# Nanobody substitutions against Nanoarchaeota Rpo4

The target was DNA-directed RNA polymerase subunit Rpo4 from Nanoarchaeota.

Target sequence: MNIIKMYPILPGKVLQLLEKYKEERELTYIETRTLNYLQTIQKISPEDQEKLYEELKDINIPEDIRIKIVEMLPKNEDELKTILYTYNLSKEDTKRILEIVKKYL

Starting nanobody, numbered sequentially along the chain: QVQLQESGGGLVQAGGSLRLSCAAAGRGFSEYSMGWFRQAPGKEREFVGTMNSINGNTYYADSVKGRFIISRDNAKNTVYLQMNSLKPEDTAVYYCAAGKYAYRRPSDWKYWGQGTQVTVSS

Predicted starting complex, target first:
Amino acid sequence: MNIIKMYPILPGKVLQLLEKYKEERELTYIETRTLNYLQTIQKISPEDQEKLYEELKDINIPEDIRIKIVEMLPKNEDELKTILYTYNLSKEDTKRILEIVKKYL
Amino acid sequence: QVQLQESGGGLVQAGGSLRLSCAAAGRGFSEYSMGWFRQAPGKEREFVGTMNSINGNTYYADSVKGRFIISRDNAKNTVYLQMNSLKPEDTAVYYCAAGKYAYRRPSDWKYWGQGTQVTVSS
Repeated sequence: MNIIKMYPILPGKVLQLLEKYKEERELTYIETRTLNYLQTIQKISPEDQEKLYEELKDINIPEDIRIKIVEMLPKNEDELKTILYTYNLSKEDTKRILEIVKKYL
Repeated sequence: QVQLQESGGGLVQAGGSLRLSCAAAGRGFSEYSMGWFRQAPGKEREFVGTMNSINGNTYYADSVKGRFIISRDNAKNTVYLQMNSLKPEDTAVYYCAAGKYAYRRPSDWKYWGQGTQVTVSS
């Protein structure tokens, strides 16, 4: 039985890759749709996405939640709770995440 | 290369409205995402709102959401900021910016106008 493990990737990283491909060749239809979508959702630069991601590594959260936090930039506890859904965090970690994210708002 | 010129600033009474214009000169206006930023005395330049070049979607800072509206006229190479229900805390120099992506941080934008003063009296 094969377990497929999803490895979410920062949207800024995919954006950079597709922009590089576009310089080298024509993009496929799917690549073009993906690039267009990614261009509409960027809130902070790819470099800042990486920095935020690295700062969040010390907090015990699943990888997909960590990536979602970088994508969404939650400004308050209510927005963060939407991202967490049913995942439970201590008050300490919740506050820590919001303090880290605030540096990128 | 694009050059931006804001206009339409001035003095307005609280509760009033004002429309800012940002005229673009140069090539490729339709390819740029556009942003509005503002700077109050003694403060850093802050995000007001953006319009994405690809899908036209807008996004606003919470402090102006529901009161400010960004629109675009590609035939005139102009982006507008309609400011309604103005408050004294909206007093600032307003800047338009152009860039490849609709980033929310001023440091990520390449092209800037000179700014136009908006003063809201109480």

All structures, and every gain, loss or lack of change described here, were computed rather than measured.

## Trial 1: Y101D, R105E and D108H

With Y101D, R105E and D108H together in CDR3, predicted affinity decreased sharply. In the starting design, the binder's Tyr101 lay against the target's Leu15 and Gln39 and hydrogen-bonded to its Glu19. Binder Arg105 rested on target Ile44 and formed a salt bridge with target Asp48, which also had the binder's like-charged Asp108 nearby.

The variant could not be placed reliably on the target. New carboxylates facing target Glu19 and Asp48 may have been repelled, but no substitution was isolated. The starting design remained the baseline.

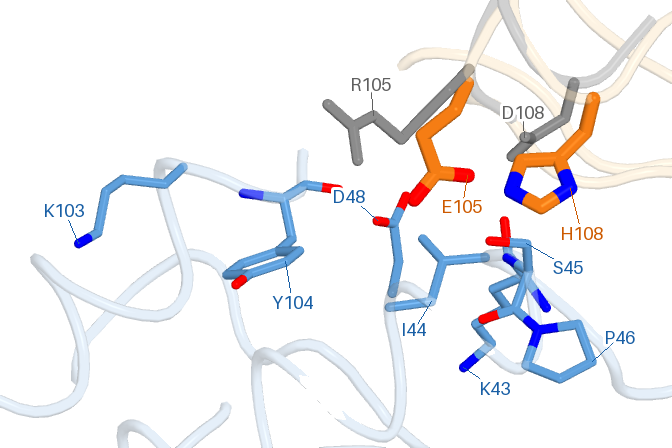
R105E and D108H, laid onto the earlier design's pose near target Ile44 and Asp48, with old side chains gray, new ones orange and target residues blue. In every panel, a dashed line is a polar contact in that particular model; a bond that most other predictions lack is treated as absent in the text.

## Trial 2: K100H

The K100H variant was predicted to bind worse. Lys100, in the binder's CDR3, had formed a salt bridge with target Glu19, a helix residue that histidine only grazed. Histidine is shorter and mostly uncharged, so the lost charge pairing probably outweighed a new contact between binder Tyr103 and target Pro46. Lysine stayed.

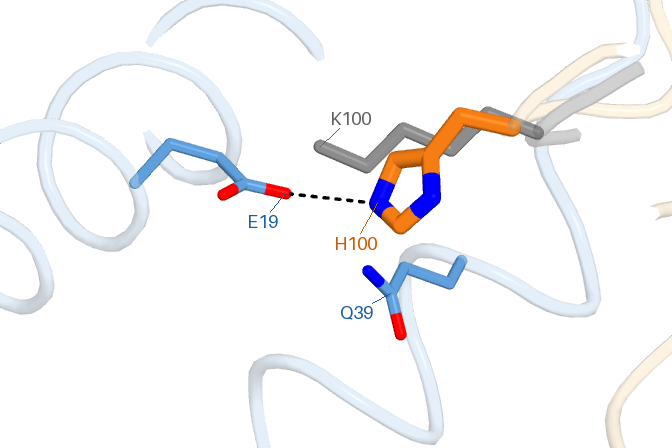
K100H with target Glu19 and Gln39.

## Trial 3: G28S

G28S left predicted affinity essentially unchanged. Neither glycine nor serine at this CDR1 position made a consistent contact with the target, which fitted the neutral result. The substitution was not carried forward.

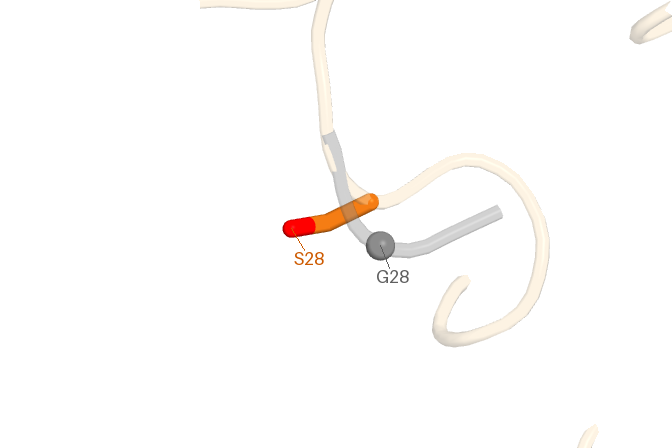
G28S, with no target residue close enough to be drawn.

## Trial 4: I54Y

With I54Y in CDR2, the modelled interface improved. The binder's Ile54 had leaned on target Gln39 and Thr40, whereas tyrosine packed against Gln39 alone. Nearby, binder Asn52, already hydrogen-bonded to the backbone of target Gln39, gained a bond to the backbone of Thr40. Exchanging a branched side chain for a flat ring may have let the loop settle better against this helical stretch. The variant became the baseline.

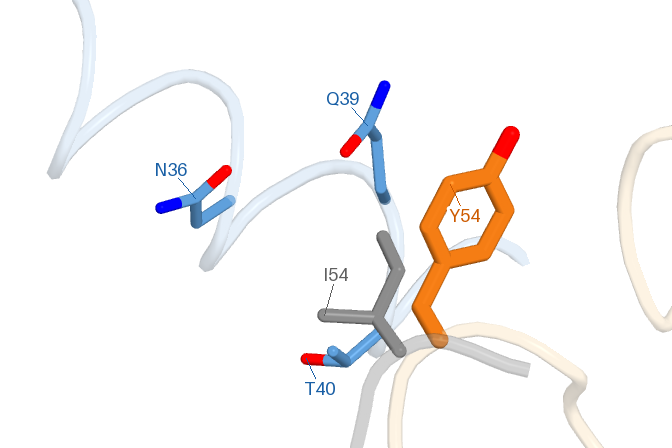
I54Y with target Asn36, Gln39 and Thr40.

## Trial 5: Y54N, Y103I and D108R

Combining Y54N, Y103I and D108R made the modelled interface deteriorate severely. In the baseline, binder Tyr54 met target Gln39, binder Tyr103 lay along target loop residues Gln42, Ile44 and Ser45, and binder Asp108 sat near target Asp48. No dependable binding arrangement emerged for the variant. Removing the aromatic rings plausibly cost packing surface, though their effects could not be separated from that of the arginine. All three substitutions were dropped.

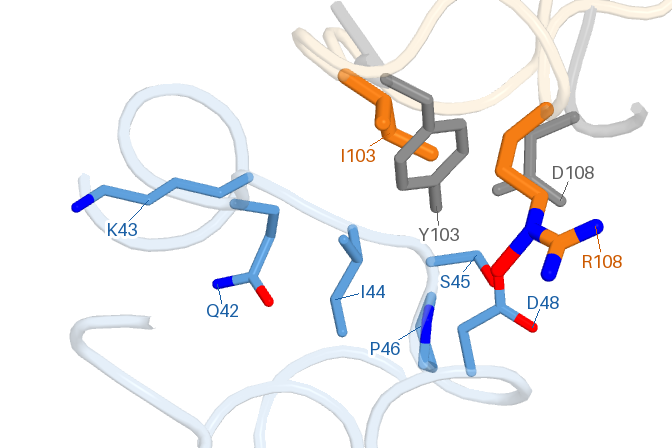
Y103I and D108R with target Gln42, Ile44, Ser45 and Asp48.

## Trial 6: R104I

R104I increased predicted affinity. Arg104, in the binder's CDR3, had made a backbone-to-backbone hydrogen bond with target Lys43 and packed against it, bringing positive charges close together. Isoleucine kept the bond and the packing, and also reached the target's hydrophobic Ile44 and Leu105. The binder's Tyr59 and Tyr103 both gained contact with target Lys43.

Relief of repulsion and a better nonpolar fit probably both contributed. A bond between backbones can survive a complete change in side-chain chemistry, as this one did. R104I joined I54Y in the baseline.

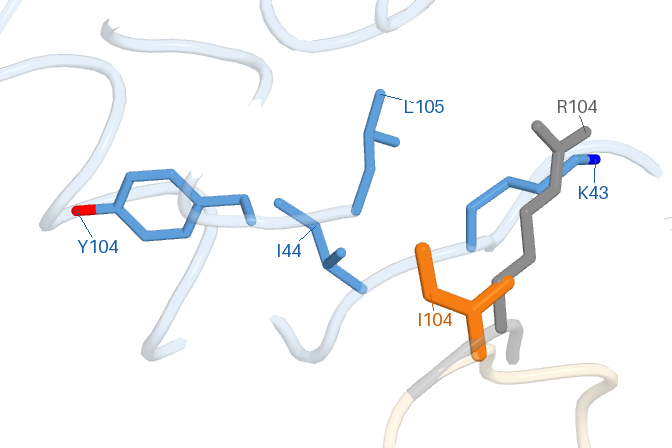
R104I with target Lys43, Ile44, Tyr104 and Leu105.

## Trial 7: N55D, Y59L and D108N

The variant carrying N55D, Y59L and D108N was predicted to bind better. In CDR2, Asp55 rested on target Thr40 as asparagine had. Leu59 only brushed target Lys43, whereas tyrosine had packed against both that residue and target Lys75. In CDR3, Asn108 hydrogen-bonded to target Asp48 and to the backbone of target Ser45, and also packed against that serine. Target Ile44 gained contact with binder Arg105 and lost it with binder Ile104.

Replacing a carboxylate with an amide turned a likely repulsion into a hydrogen bond, an attractive explanation for the gain. D108N was never tested alone, however, so the credit belonged to the set. All three entered the baseline.

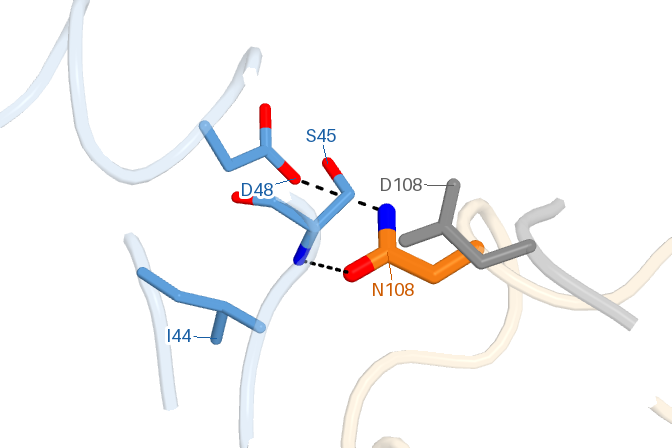
D108N with target Ile44, Ser45 and Asp48.

## Trial 8: Y101W

Y101W caused a large decrease in predicted affinity. Tryptophan still covered target Leu15 and Gln39, but it merely packed against target Glu19, where tyrosine had made a hydrogen bond. Binder Tyr54 gained packing and a hydrogen bond with target Asn36. Meanwhile, target Thr40 lost its contacts with binder Asn52 and Asp55, and the backbone of target Ser45 lost its bond to binder Asn108.

The larger ring, lacking tyrosine's hydroxyl, may have both weakened the local fit and shifted the binder. Tyr101 was retained.

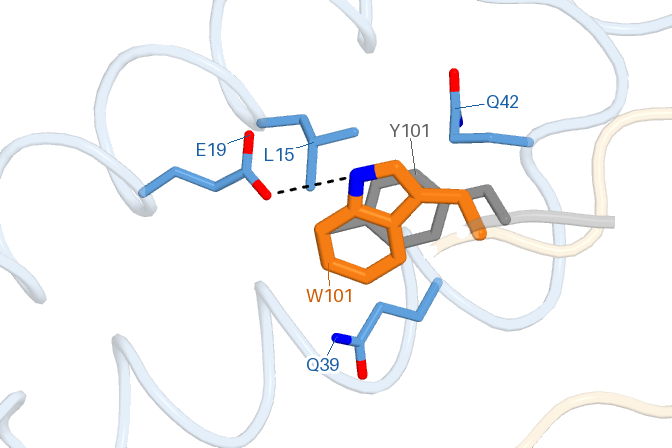
Y101W with target Leu15, Glu19, Gln39 and Gln42.

## Trial 9: N108I

With N108I, the nanobody was predicted to bind far worse, and its position on the target became uncertain. Binder Asn108 had hydrogen-bonded to target Asp48 and the backbone of target Ser45. Isoleucine is of broadly similar size, but its side chain cannot form hydrogen bonds, so it presumably left these polar groups without a partner. The baseline was unchanged.

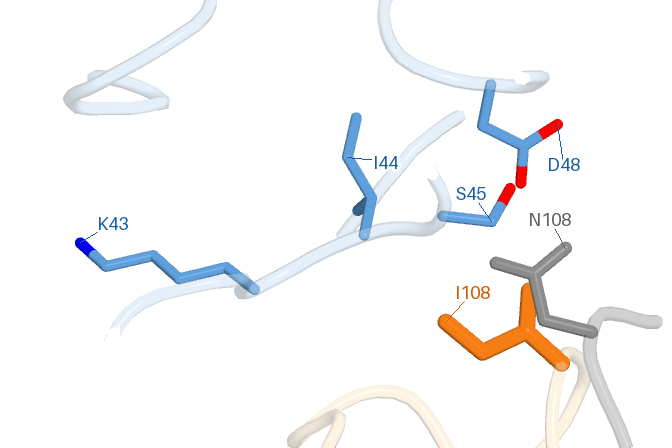
N108I with target Lys43, Ile44, Ser45 and Asp48.

## Trial 10: Y103R

After Y103R, the modelled interface deteriorated greatly. The binder's Tyr103 had spread across the target loop from Gln42 to Ser45, and the variant gave no trustworthy complex from which to read new contacts. A flexible, charged arginine may have been a poor replacement for the ring, particularly beside the target's positive Lys43. The substitution was discarded.

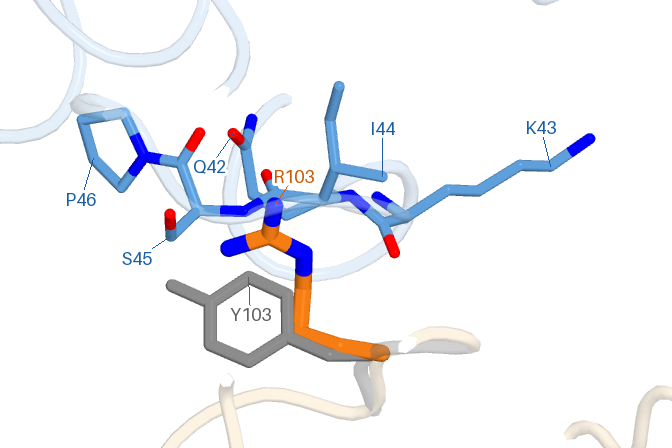
Y103R, laid onto the earlier design's pose, with target Gln42 through Pro46.

## Trial 11: N52E

N52E sharply decreased predicted affinity. Binder Asn52 had hydrogen-bonded to the backbone of target Gln39 and Thr40, and glutamate made only glancing contact with them. Binder Tyr54 left target Gln39 for Asn36, and binder Asp55 came away from target Thr40. A new hydrogen bond between binder Asn108 and target Ser45 did not compensate.

Glutamate is longer than asparagine and cannot donate a hydrogen bond to a backbone carbonyl, which probably unsettled CDR2. Asn52 stayed.

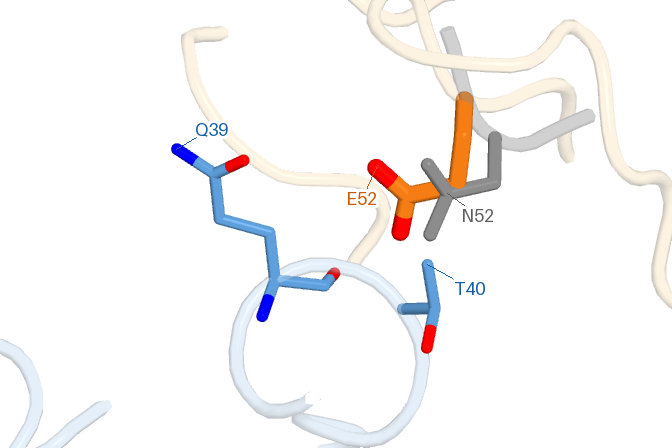
N52E with target Gln39 and Thr40.

## Trial 12: Y54I

The reversion Y54I was predicted to bind worse than the baseline. Isoleucine again touched both Gln39 and Thr40 of the target, while binder Asn52 lost its bond to the backbone of that threonine. This mirrored trial 4 and supported the inference that tyrosine helped partly through a neighbour's hydrogen bond. Tyr54 was kept.

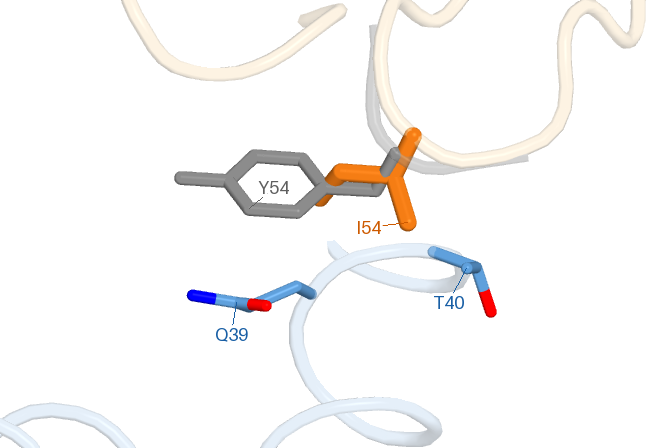
Y54I with target Gln39 and Thr40.

## Trial 13: R105F

R105F made the modelled interface deteriorate markedly. Binder Arg105 had packed against the target's Ile44, Asp48 and Tyr104, with a salt bridge to Asp48 and a hydrogen bond to the backbone of target Lys103. Phenylalanine preserved only the packing on target Ile44 and Tyr104. Binder Asn108 also lost its hold on target Ser45, as did binder Tyr103 on target Lys43. Nonpolar contact apparently could not replace arginine's charged tip, and the baseline stood.

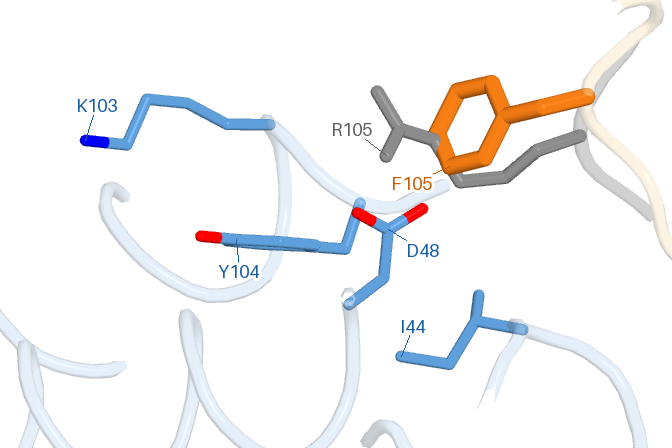
R105F with target Ile44, Asp48, Lys103 and Tyr104.

## Trial 14: N52D, Y101H and S107A

Together, N52D, Y101H and S107A decreased predicted affinity steeply. Binder Asp52 lacked asparagine's bonds to the target backbone and scarcely reached target Thr40. Binder His101 kept a hydrogen bond to target Glu19 but no longer covered target Leu15 and Gln39. In CDR3, Ser107 had only skimmed target Asp48, and alanine made no lasting contact.

The binder's Leu59, Tyr103 and Ile104 gained packing, but its Asp55 lost contact, and its Arg105 and Asn108 lost bonds to the target backbone. The changes at binder positions 52 and 101 seemed the likelier causes, though neither was isolated. None of the three was kept.

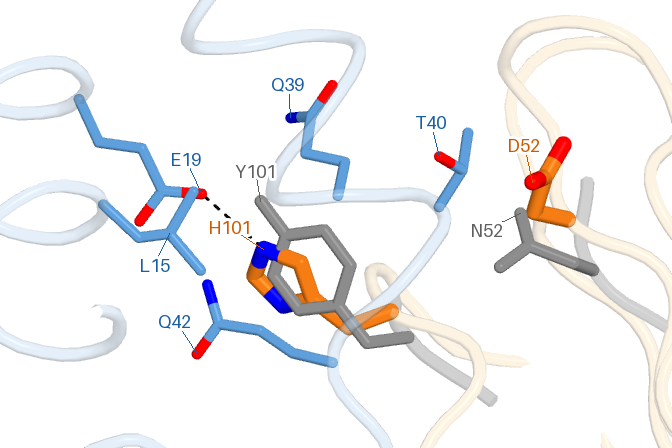
Y101H and N52D with target Leu15, Glu19, Gln39 and Thr40.

## Trial 15: A102E

The A102E variant was predicted to bind much worse, and no reliable placement was found for it. Ala102, in CDR3, had made only marginal contact with target Gln42 and Lys43, so lost contacts did not explain the result. There may have been too little room for glutamate, despite the nearby positive charge. Alanine remained.

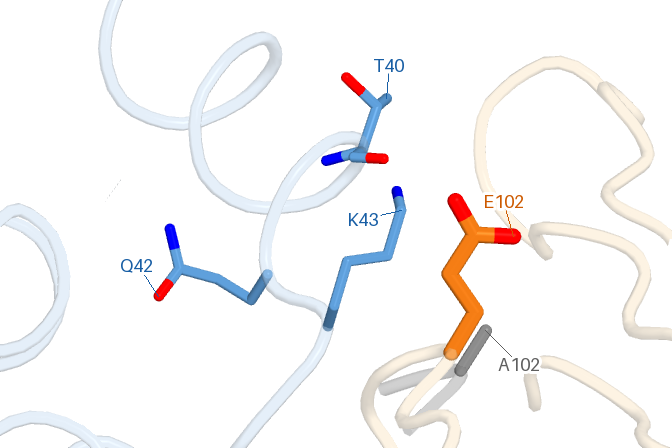
A102E with target Thr40, Gln42 and Lys43.

## Trial 16: K100I

With K100I, predicted affinity decreased greatly. The salt bridge to target Glu19 disappeared, and isoleucine found no stable partner. The binder's Leu59, Tyr101 and Ile104 gained packing, but its Asn52 and Arg105 lost bonds to the backbone of target Thr40 and Lys103, respectively, and its Tyr103 left target Lys43. As with K100H, the missing charge pair was the probable cause, and the substitution was rejected.

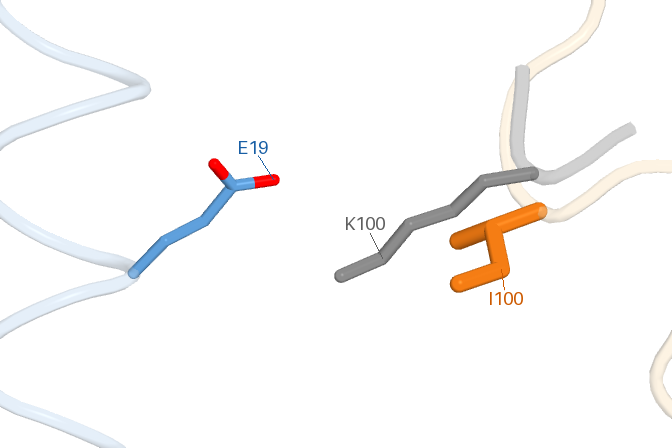
K100I with target Glu19.

## Final design: I54Y, N55D, Y59L, R104I and D108N

The best design was the baseline set in trial 7, which was predicted to bind far better than the starting nanobody and had a confidently modelled interface.

Final sequence: QVQLQESGGGLVQAGGSLRLSCAAAGRGFSEYSMGWFRQAPGKEREFVGTMNSYDGNTLYADSVKGRFIISRDNAKNTVYLQMNSLKPEDTAVYYCAAGKYAYIRPSNWKYWGQGTQVTVSS

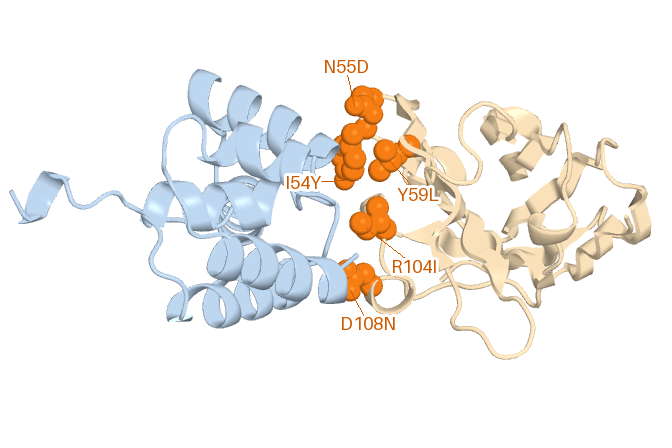
The whole final complex, with the target pale blue, the binder pale orange and the side chains that differ from the start as orange spheres.

## What the predictions favored

CDR3 carried most of the interface. The predictions favored long, positive side chains opposite the target's acids, with binder Lys100 facing target Glu19 and binder Arg105 facing target Asp48. They favored tyrosine at binder position 101, where it combined packing with a hydrogen bond, and at 103, along the target's Gln42 to Ser45 loop. Nonpolar Ile104 on the binder suited target Lys43 and Leu105, while a neutral amide at binder position 108 suited target Ser45 and Asp48.

In CDR2, the predictions favored Asn52 bonding to the backbone of target Gln39 and Thr40, supported by the binder's Tyr54. Binder Asp55 against target Thr40 and the salt bridge from framework Asp62 to target Lys75 completed the interface, though their individual value was untested.

The predictions argued against removing the CDR3 salt bridges, placing like charges together, and putting an acid at binder position 52 or 102. They also disfavored trading hydrogen bonds for hydrophobic bulk at binder positions 101, 105 and 108.